Q: The target is YtkD, a putative 8-oxo-dGTP diphosphatase from Bacillales: MFTYKDRAGQRVDLFWEKDRAGMKPTHVIVAALDGGRWLMTVHPGRGLEWPGGKAEPGETIEQAAVREVYEETGITAGNFTFVADYVVHADPPFCKRVFAADILSADENFPLRETEGAAYLAESDWEKSAANLSRHMSDEGMDRIRKKVLADERRRNN

The starting nanobody, numbered sequentially, is: DVQLVESGGGLVQAGGSLRLSCAASGFTFRDARMYWGRQAPGKGREWVSFIMAFSDIKAYASSVKGRFTISRDNAKNTLYLQMNNLKPEDTALYYCAKFNSDPYEDTFSWGQGTQVTVSS

The two are predicted to dock like this:
Amino acid sequence: MFTYKDRAGQRVDLFWEKDRAGMKPTHVIVAALDGGRWLMTVHPGRGLEWPGGKAEPGETIEQAAVREVYEETGITAGNFTFVADYVVHADPPFCKRVFAADILSADENFPLRETEGAAYLAESDWEKSAANLSRHMSDEGMDRIRKKVLADERRRNN
Amino acid sequence: DVQLVESGGGLVQAGGSLRLSCAASGFTFRDARMYWGRQAPGKGREWVSFIMAFSDIKAYASSVKGRFTISRDNAKNTLYLQMNNLKPEDTALYYCAKFNSDPYEDTFSWGQGTQVTVSS
């Protein structure tokens, strides 16, 4: 478990093992890495961030992950692997689940809500692109998650 | 102080083209995420396009995609918007904007705008 404060000053608890947060995740984040590049959603106001969002009624968190990535980017992601659960101590508190994922396909004819489109951010460019990242991608917890996904990917490819 | 000065607006027939420019000063231009926004009479301000710092990532509102092209010249501290195949609904005051990251709240610095009027 790792505890920190986010940029809004809210306490966040990160759990590196599934189902240790004491609450069900209601939100998802998908960290998809492809050829050393992160799949990012481009938001006009917020900037670059990993795809994600709130699960809909009756939807599993895995179904939400697939849907949110496709809706935001036109990309079909798969092979989801648990990375972390994190609890944001808001009022009320909520839990987000972070998956790593592979990129399976892209819908080149996706009738895009193009204003939010997809972009790929190379890991080698991450630090110099800091001004492009959304506020919640630029905290200590998200940095630890990113590094864990990179470490897990290296082990998976050996 | 951040200063953003737009130019290149005017009256143009539908189907025509204009190129807007935004001269920037008072900050390190190459480090800034830059935006074009617009405001039609009686409507709220909407974003049109933006261009990231340190990358070639660009985005466009769906209403202008394929017709408008954002670009920047970091040596001249200038942001551009090439507007092709203009339509009457593109009539608006066009604003240049700089994104400001802040520990508590993200904000924008806006220029005064340049008027674009597209006649049918």

A: All structures and outcomes here are computed predictions, not measurements.

Q: What does F54→N + F99→H do to the binder?

A: F54 in CDR2 grazes target K128, and F99 in CDR3 grazes target G45. The candidate ranks better and becomes the parent. Both new residues stay peripheral. Binder D106 gains contact with target G45, while binder I57 leaves target L48 and the CDR3 backbone loses its hydrogen bonds to target R135. These contacts do not readily explain the gain.

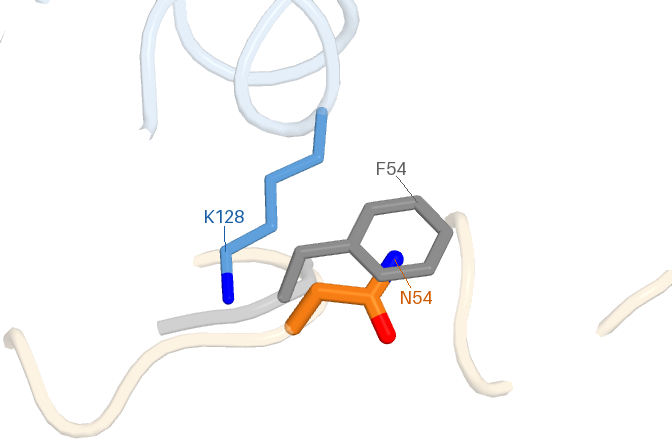
F54→N beside target K128, with the old side chain gray, the new one orange and the target blue. Only one of the repeated predictions is pictured each time, with dashes for its possible hydrogen bonds; some don't hold up in repeat predictions, and the text doesn't count them.

Q: How about I57→Y + H99→T + E105→I?

A: I57 rests against target A119, while H99 and E105 skim target G45 and R135. This candidate is far less likely to bind, by the model, which cannot place it reliably. Tyrosine may be too bulky at 57, but no change is isolated.

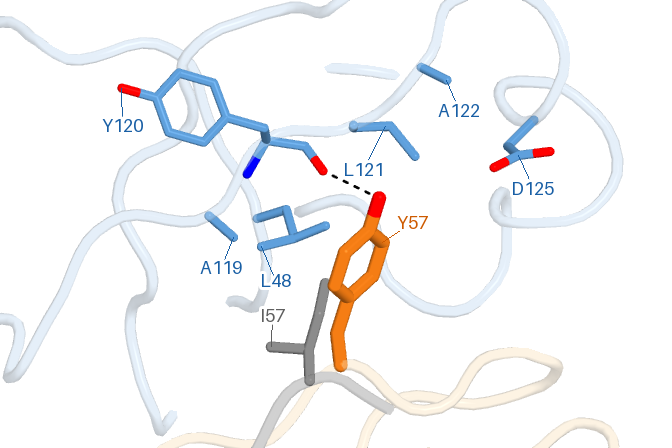
I57→Y among target L48, A119, Y120, L121, A122 and D125.

Q: And M52→T alone?

A: M52 in CDR2 lies against target G47, L48 and N132. The candidate ranks far worse, with no dependable binding arrangement. Short, branched threonine probably cannot span the gap between the target's loop and helix as flexible methionine does.

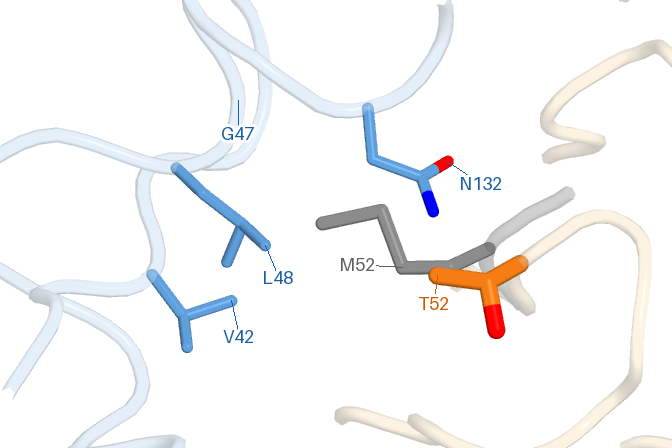
M52→T laid onto the parent's pose, near target V42, G47, L48 and N132.

Q: What happens with Y104→D?

A: Y104 in CDR3 only brushes target R7 and R135. The ranking is about level, so the parent stays. Aspartate makes scant contact with R135, apparently too little to profit from its opposite charge.

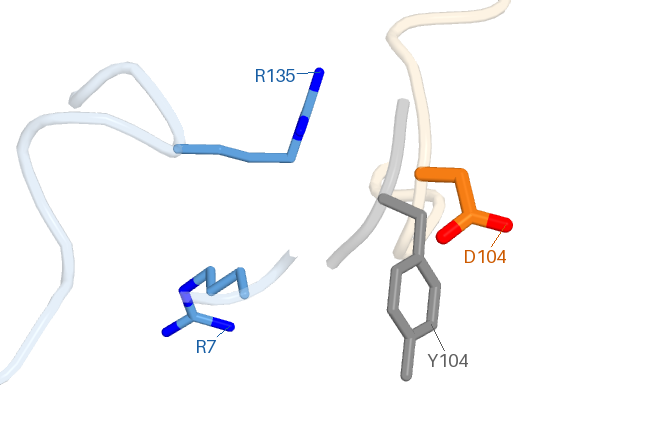
Y104→D near target R7 and R135.

Q: What of F50→W + P103→V + Y104→F?

A: F50 in CDR2 sits against target V42 and P44, while P103 and Y104 lie at the fringe by target R7 and R135. Predicted to bind more tightly, this candidate is the new parent. W50 keeps the P44 contact and hydrogen-bonds to the V42 backbone. Binder M52 and I57 also reach V42, though M52 leaves target G47, and binder R33 bonds to the backbone of target R46. With 103 and 104 still marginal, tryptophan's ring NH, which phenylalanine lacks, is a plausible contributor, but the changes come together.

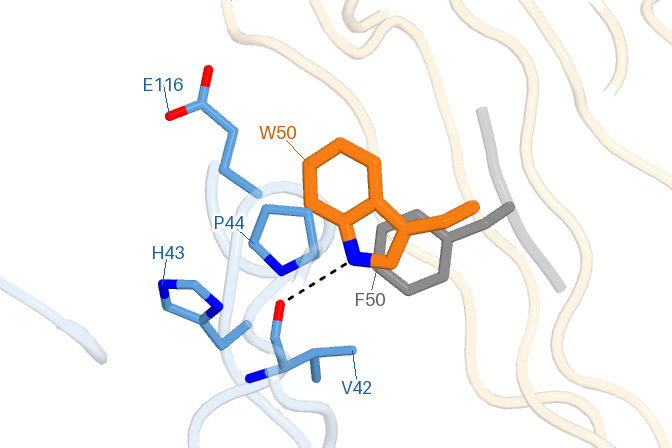
F50→W beside target V42, H43, P44 and E116.

Q: How does R33→F + A53→K + D106→E fare?

A: R33 in CDR1 hydrogen-bonds to the backbones of target R46 and A131 and leans on target N132. The A53 backbone bonds to N132, and D106 forms a salt bridge with target R135. The result is far inferior by the score, and its placement is uncertain. Phenylalanine cannot supply arginine's hydrogen bonds, though crowding by lysine or glutamate's extra length could also matter.

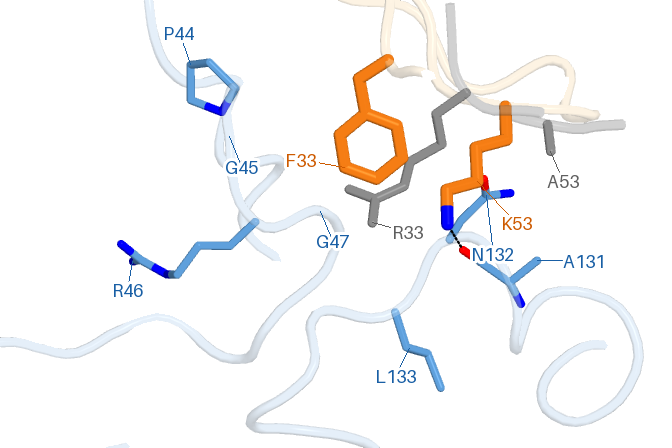
R33→F + A53→K near target P44 to G47 and A131 to L133.

Q: Suppose the changes are M52→T + E105→W?

A: M52 now nestles against target V42, L48 and N132, and E105 hardly reaches target R135. Predicted binding is far weaker, without a trustworthy pose. Threonine at 52 is already damaging alone in an earlier parent, so it may suffice to explain this.

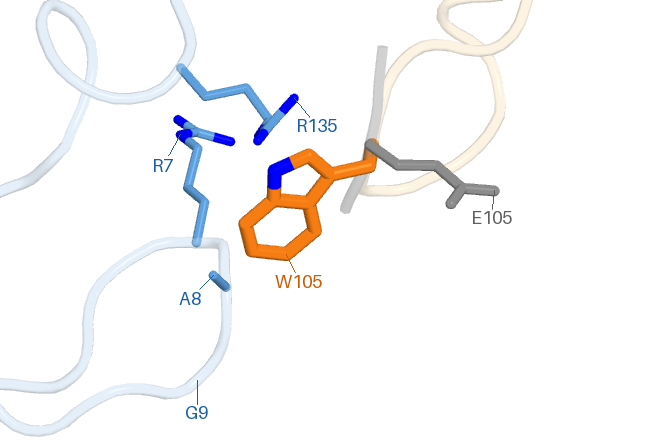
E105→W laid onto the parent's pose, near target R7, A8, G9 and R135.

Q: And M52→D + A53→G + D102→Y?

A: M52 has those same contacts, A53 bonds through its backbone to target N132, and D102 grazes target R135. This ranks far worse, and the model finds no convincing fit. Aspartate would put a charge against hydrophobic V42 and L48 of the target, and glycine may loosen CDR2.

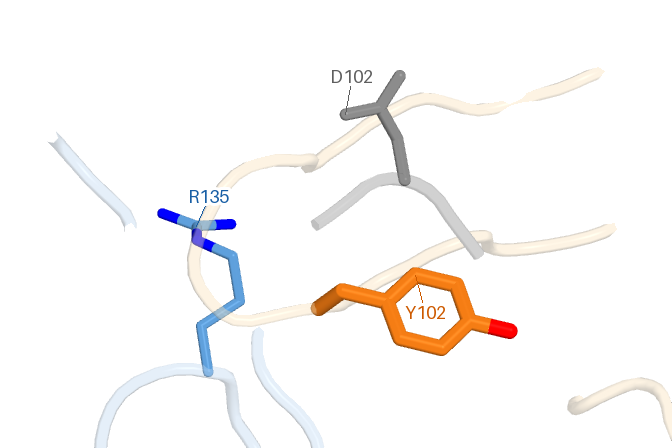
D102→Y laid onto the parent's pose, beside target R135.

Q: What comes of R33→L + Y35→T + V103→K?

A: R33 links the backbones of target R46 and A131. Y35 in CDR1 presses on target P44 and bonds to its backbone, while V103 skims target R7 and R135. By the model, binding is far less likely, and no clear pose emerges. Leucine's side chain cannot hydrogen-bond, and threonine probably falls short of P44, so CDR1 may lose its hold.

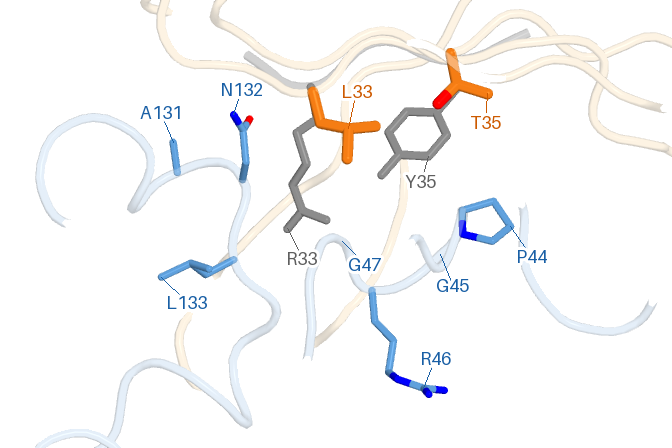
R33→L + Y35→T near target P44 to G47 and A131 to L133.

Q: What about S55→V?

A: S55 in CDR2 has only a glancing contact with target N132. The candidate is superior by the score and takes over as parent. V55 settles against D125 on a target helix, and binder W50 reaches target E116. Binder R33 loses its bond to target R46, and binder Y60 its contact with target T115. Valine's methyl groups likely cover helix surface that serine leaves open.

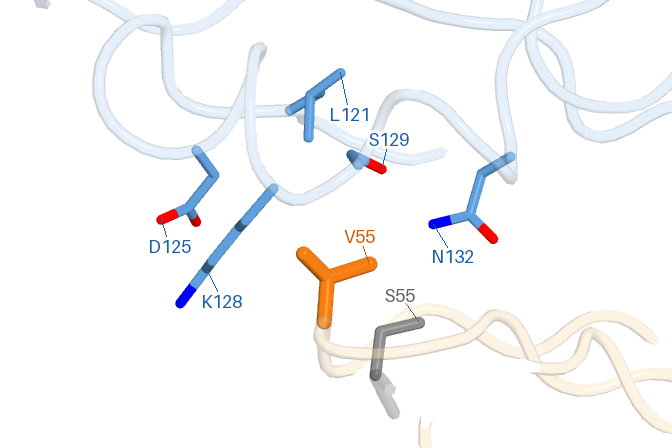
S55→V among target L121, D125, K128, S129 and N132.

Q: Where does R33→K + I57→Q land?

A: R33 bonds to the backbone of target A131 and lies along N132, and I57 meets target V42, L48 and A119. The candidate is predicted to bind far more weakly and cannot be positioned with confidence. Lysine keeps the charge but lacks arginine's flat, hydrogen-bonding head, and glutamine brings polarity to a hydrophobic patch. Either could be responsible.

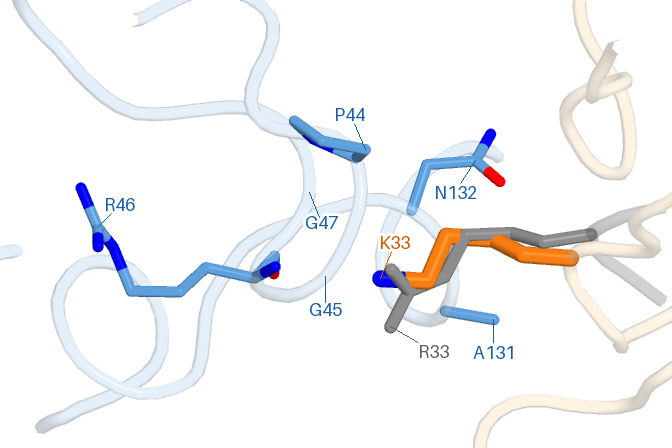
R33→K near target P44 to G47, A131 and N132.

Q: And V103→P, restoring the starting residue?

A: V103 scarcely contacts target R135. The ranking hardly moves, and the parent keeps valine. Proline stays at the edge by target R7 and R135, and binder W50 slips off target E116. Position 103 seems to contribute little with either residue.

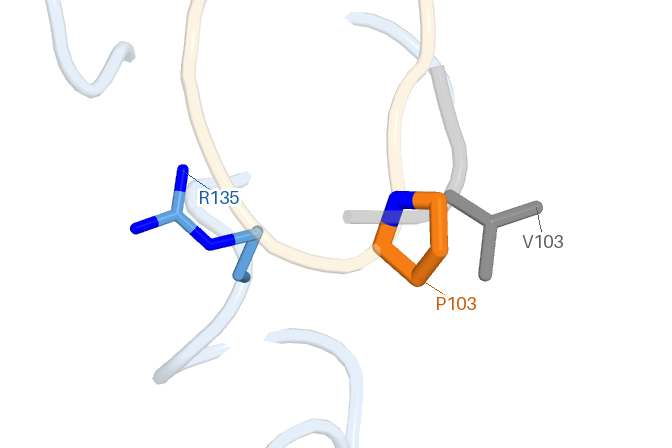
V103→P beside target R135.

Q: How does R33→N + E105→G + D106→T compare?

A: R33 holds target A131 and N132, and E105 brushes target R135. D106 touches target G45 and pairs with the charge of R135. It ranks far worse than the parent, with the binding geometry unresolved. Asparagine is probably too short to replace arginine, and neutral threonine cannot keep the salt bridge.

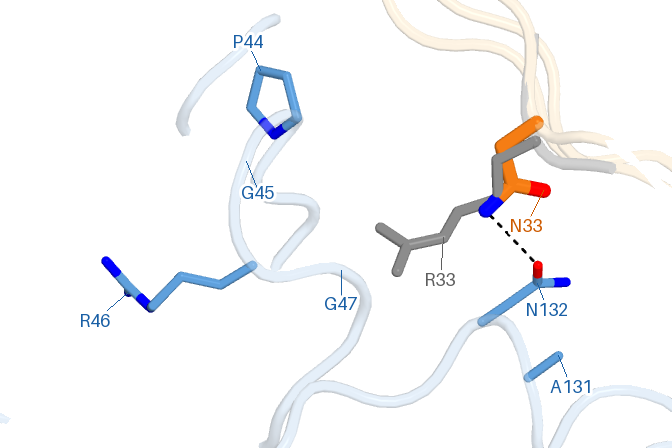
R33→N near target P44 to G47, A131 and N132.

Q: What follows from N54→F + A59→P + D102→Y?

A: N54 and D102 lightly touch target K128 and R135, and A59 in CDR2 sits against target V42. By the score, this is far inferior. The pose shifts: F54 rests on K128, P59 largely withdraws from V42, Y102 stays peripheral, and binder W50 loses target E116. Proline, rigid and lacking a backbone NH, may distort CDR2, although its effect is not isolated.

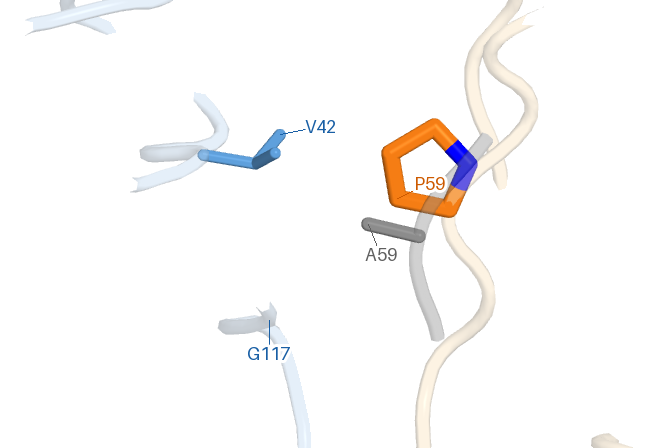
A59→P near target V42 and G117.

Q: And W50→M?

A: W50 bonds to the backbone of target V42 and contacts target P44 and E116. Predicted binding is about the same, so the parent stands. Methionine lies against V42 and P44 without the hydrogen bond, and binder I57 loses target L48. The bond therefore seems dispensable, which cautions against crediting it for the earlier gain.

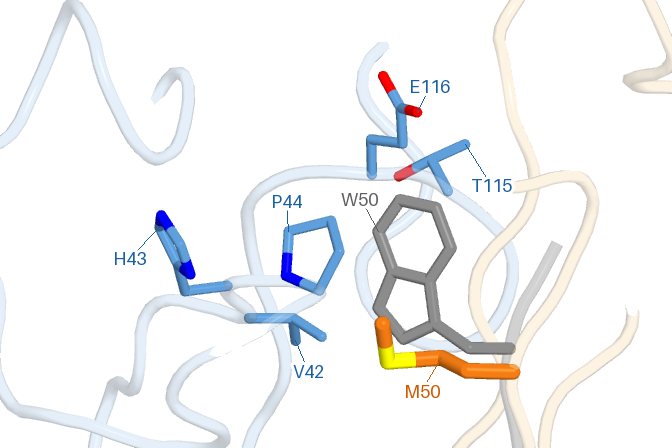
W50→M beside target V42, H43, P44, T115 and E116.

Q: Which design is best overall?

A: The one carrying F50→W + F54→N + S55→V + F99→H + P103→V + Y104→F. It ranks far better than the start, and its predicted interface is moderately confident.

Its sequence is: DVQLVESGGGLVQAGGSLRLSCAASGFTFRDARMYWGRQAPGKGREWVSWIMANVDIKAYASSVKGRFTISRDNAKNTLYLQMNNLKPEDTALYYCAKHNSDVFEDTFSWGQGTQVTVSS

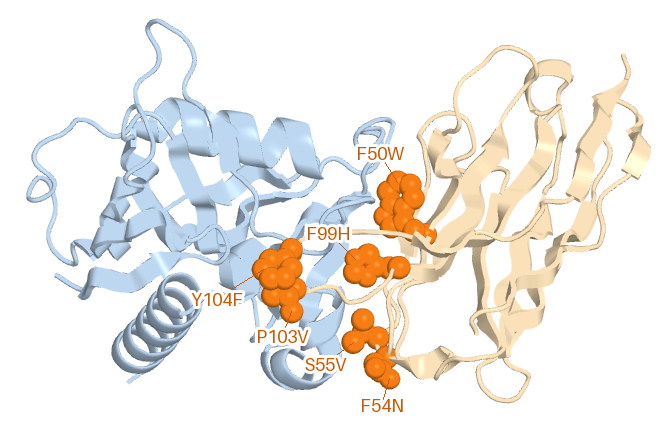
The final complex, with the target pale blue, the binder pale orange and side chains that differ from the start as orange spheres.

Q: What does this target want from a binder?

A: The predictions favor a largely hydrophobic CDR2: methionine at 52 and isoleucine at 57 over target V42 and L48, alanine at 59 beside V42, and valine at 55 against target D125. Tryptophan or methionine serves at 50, joining binder Y35 and framework W47 around target P44. The clearest single-change evidence supports M52 and V55.

They also favor keeping the polar anchors: binder R33 and Y35 bonded to the target's backbone, the A53 backbone bonded to target N132, and D106 paired with target R135. Those positions change only in combination, so their individual importance is inferred.

The predictions disfavor short polar residues at 52. Less certainly, they argue against replacing R33, against tyrosine or glutamine at 57, and against proline at 59. Binder positions 103 and 104 sit at the rim and tolerate the single changes tried there.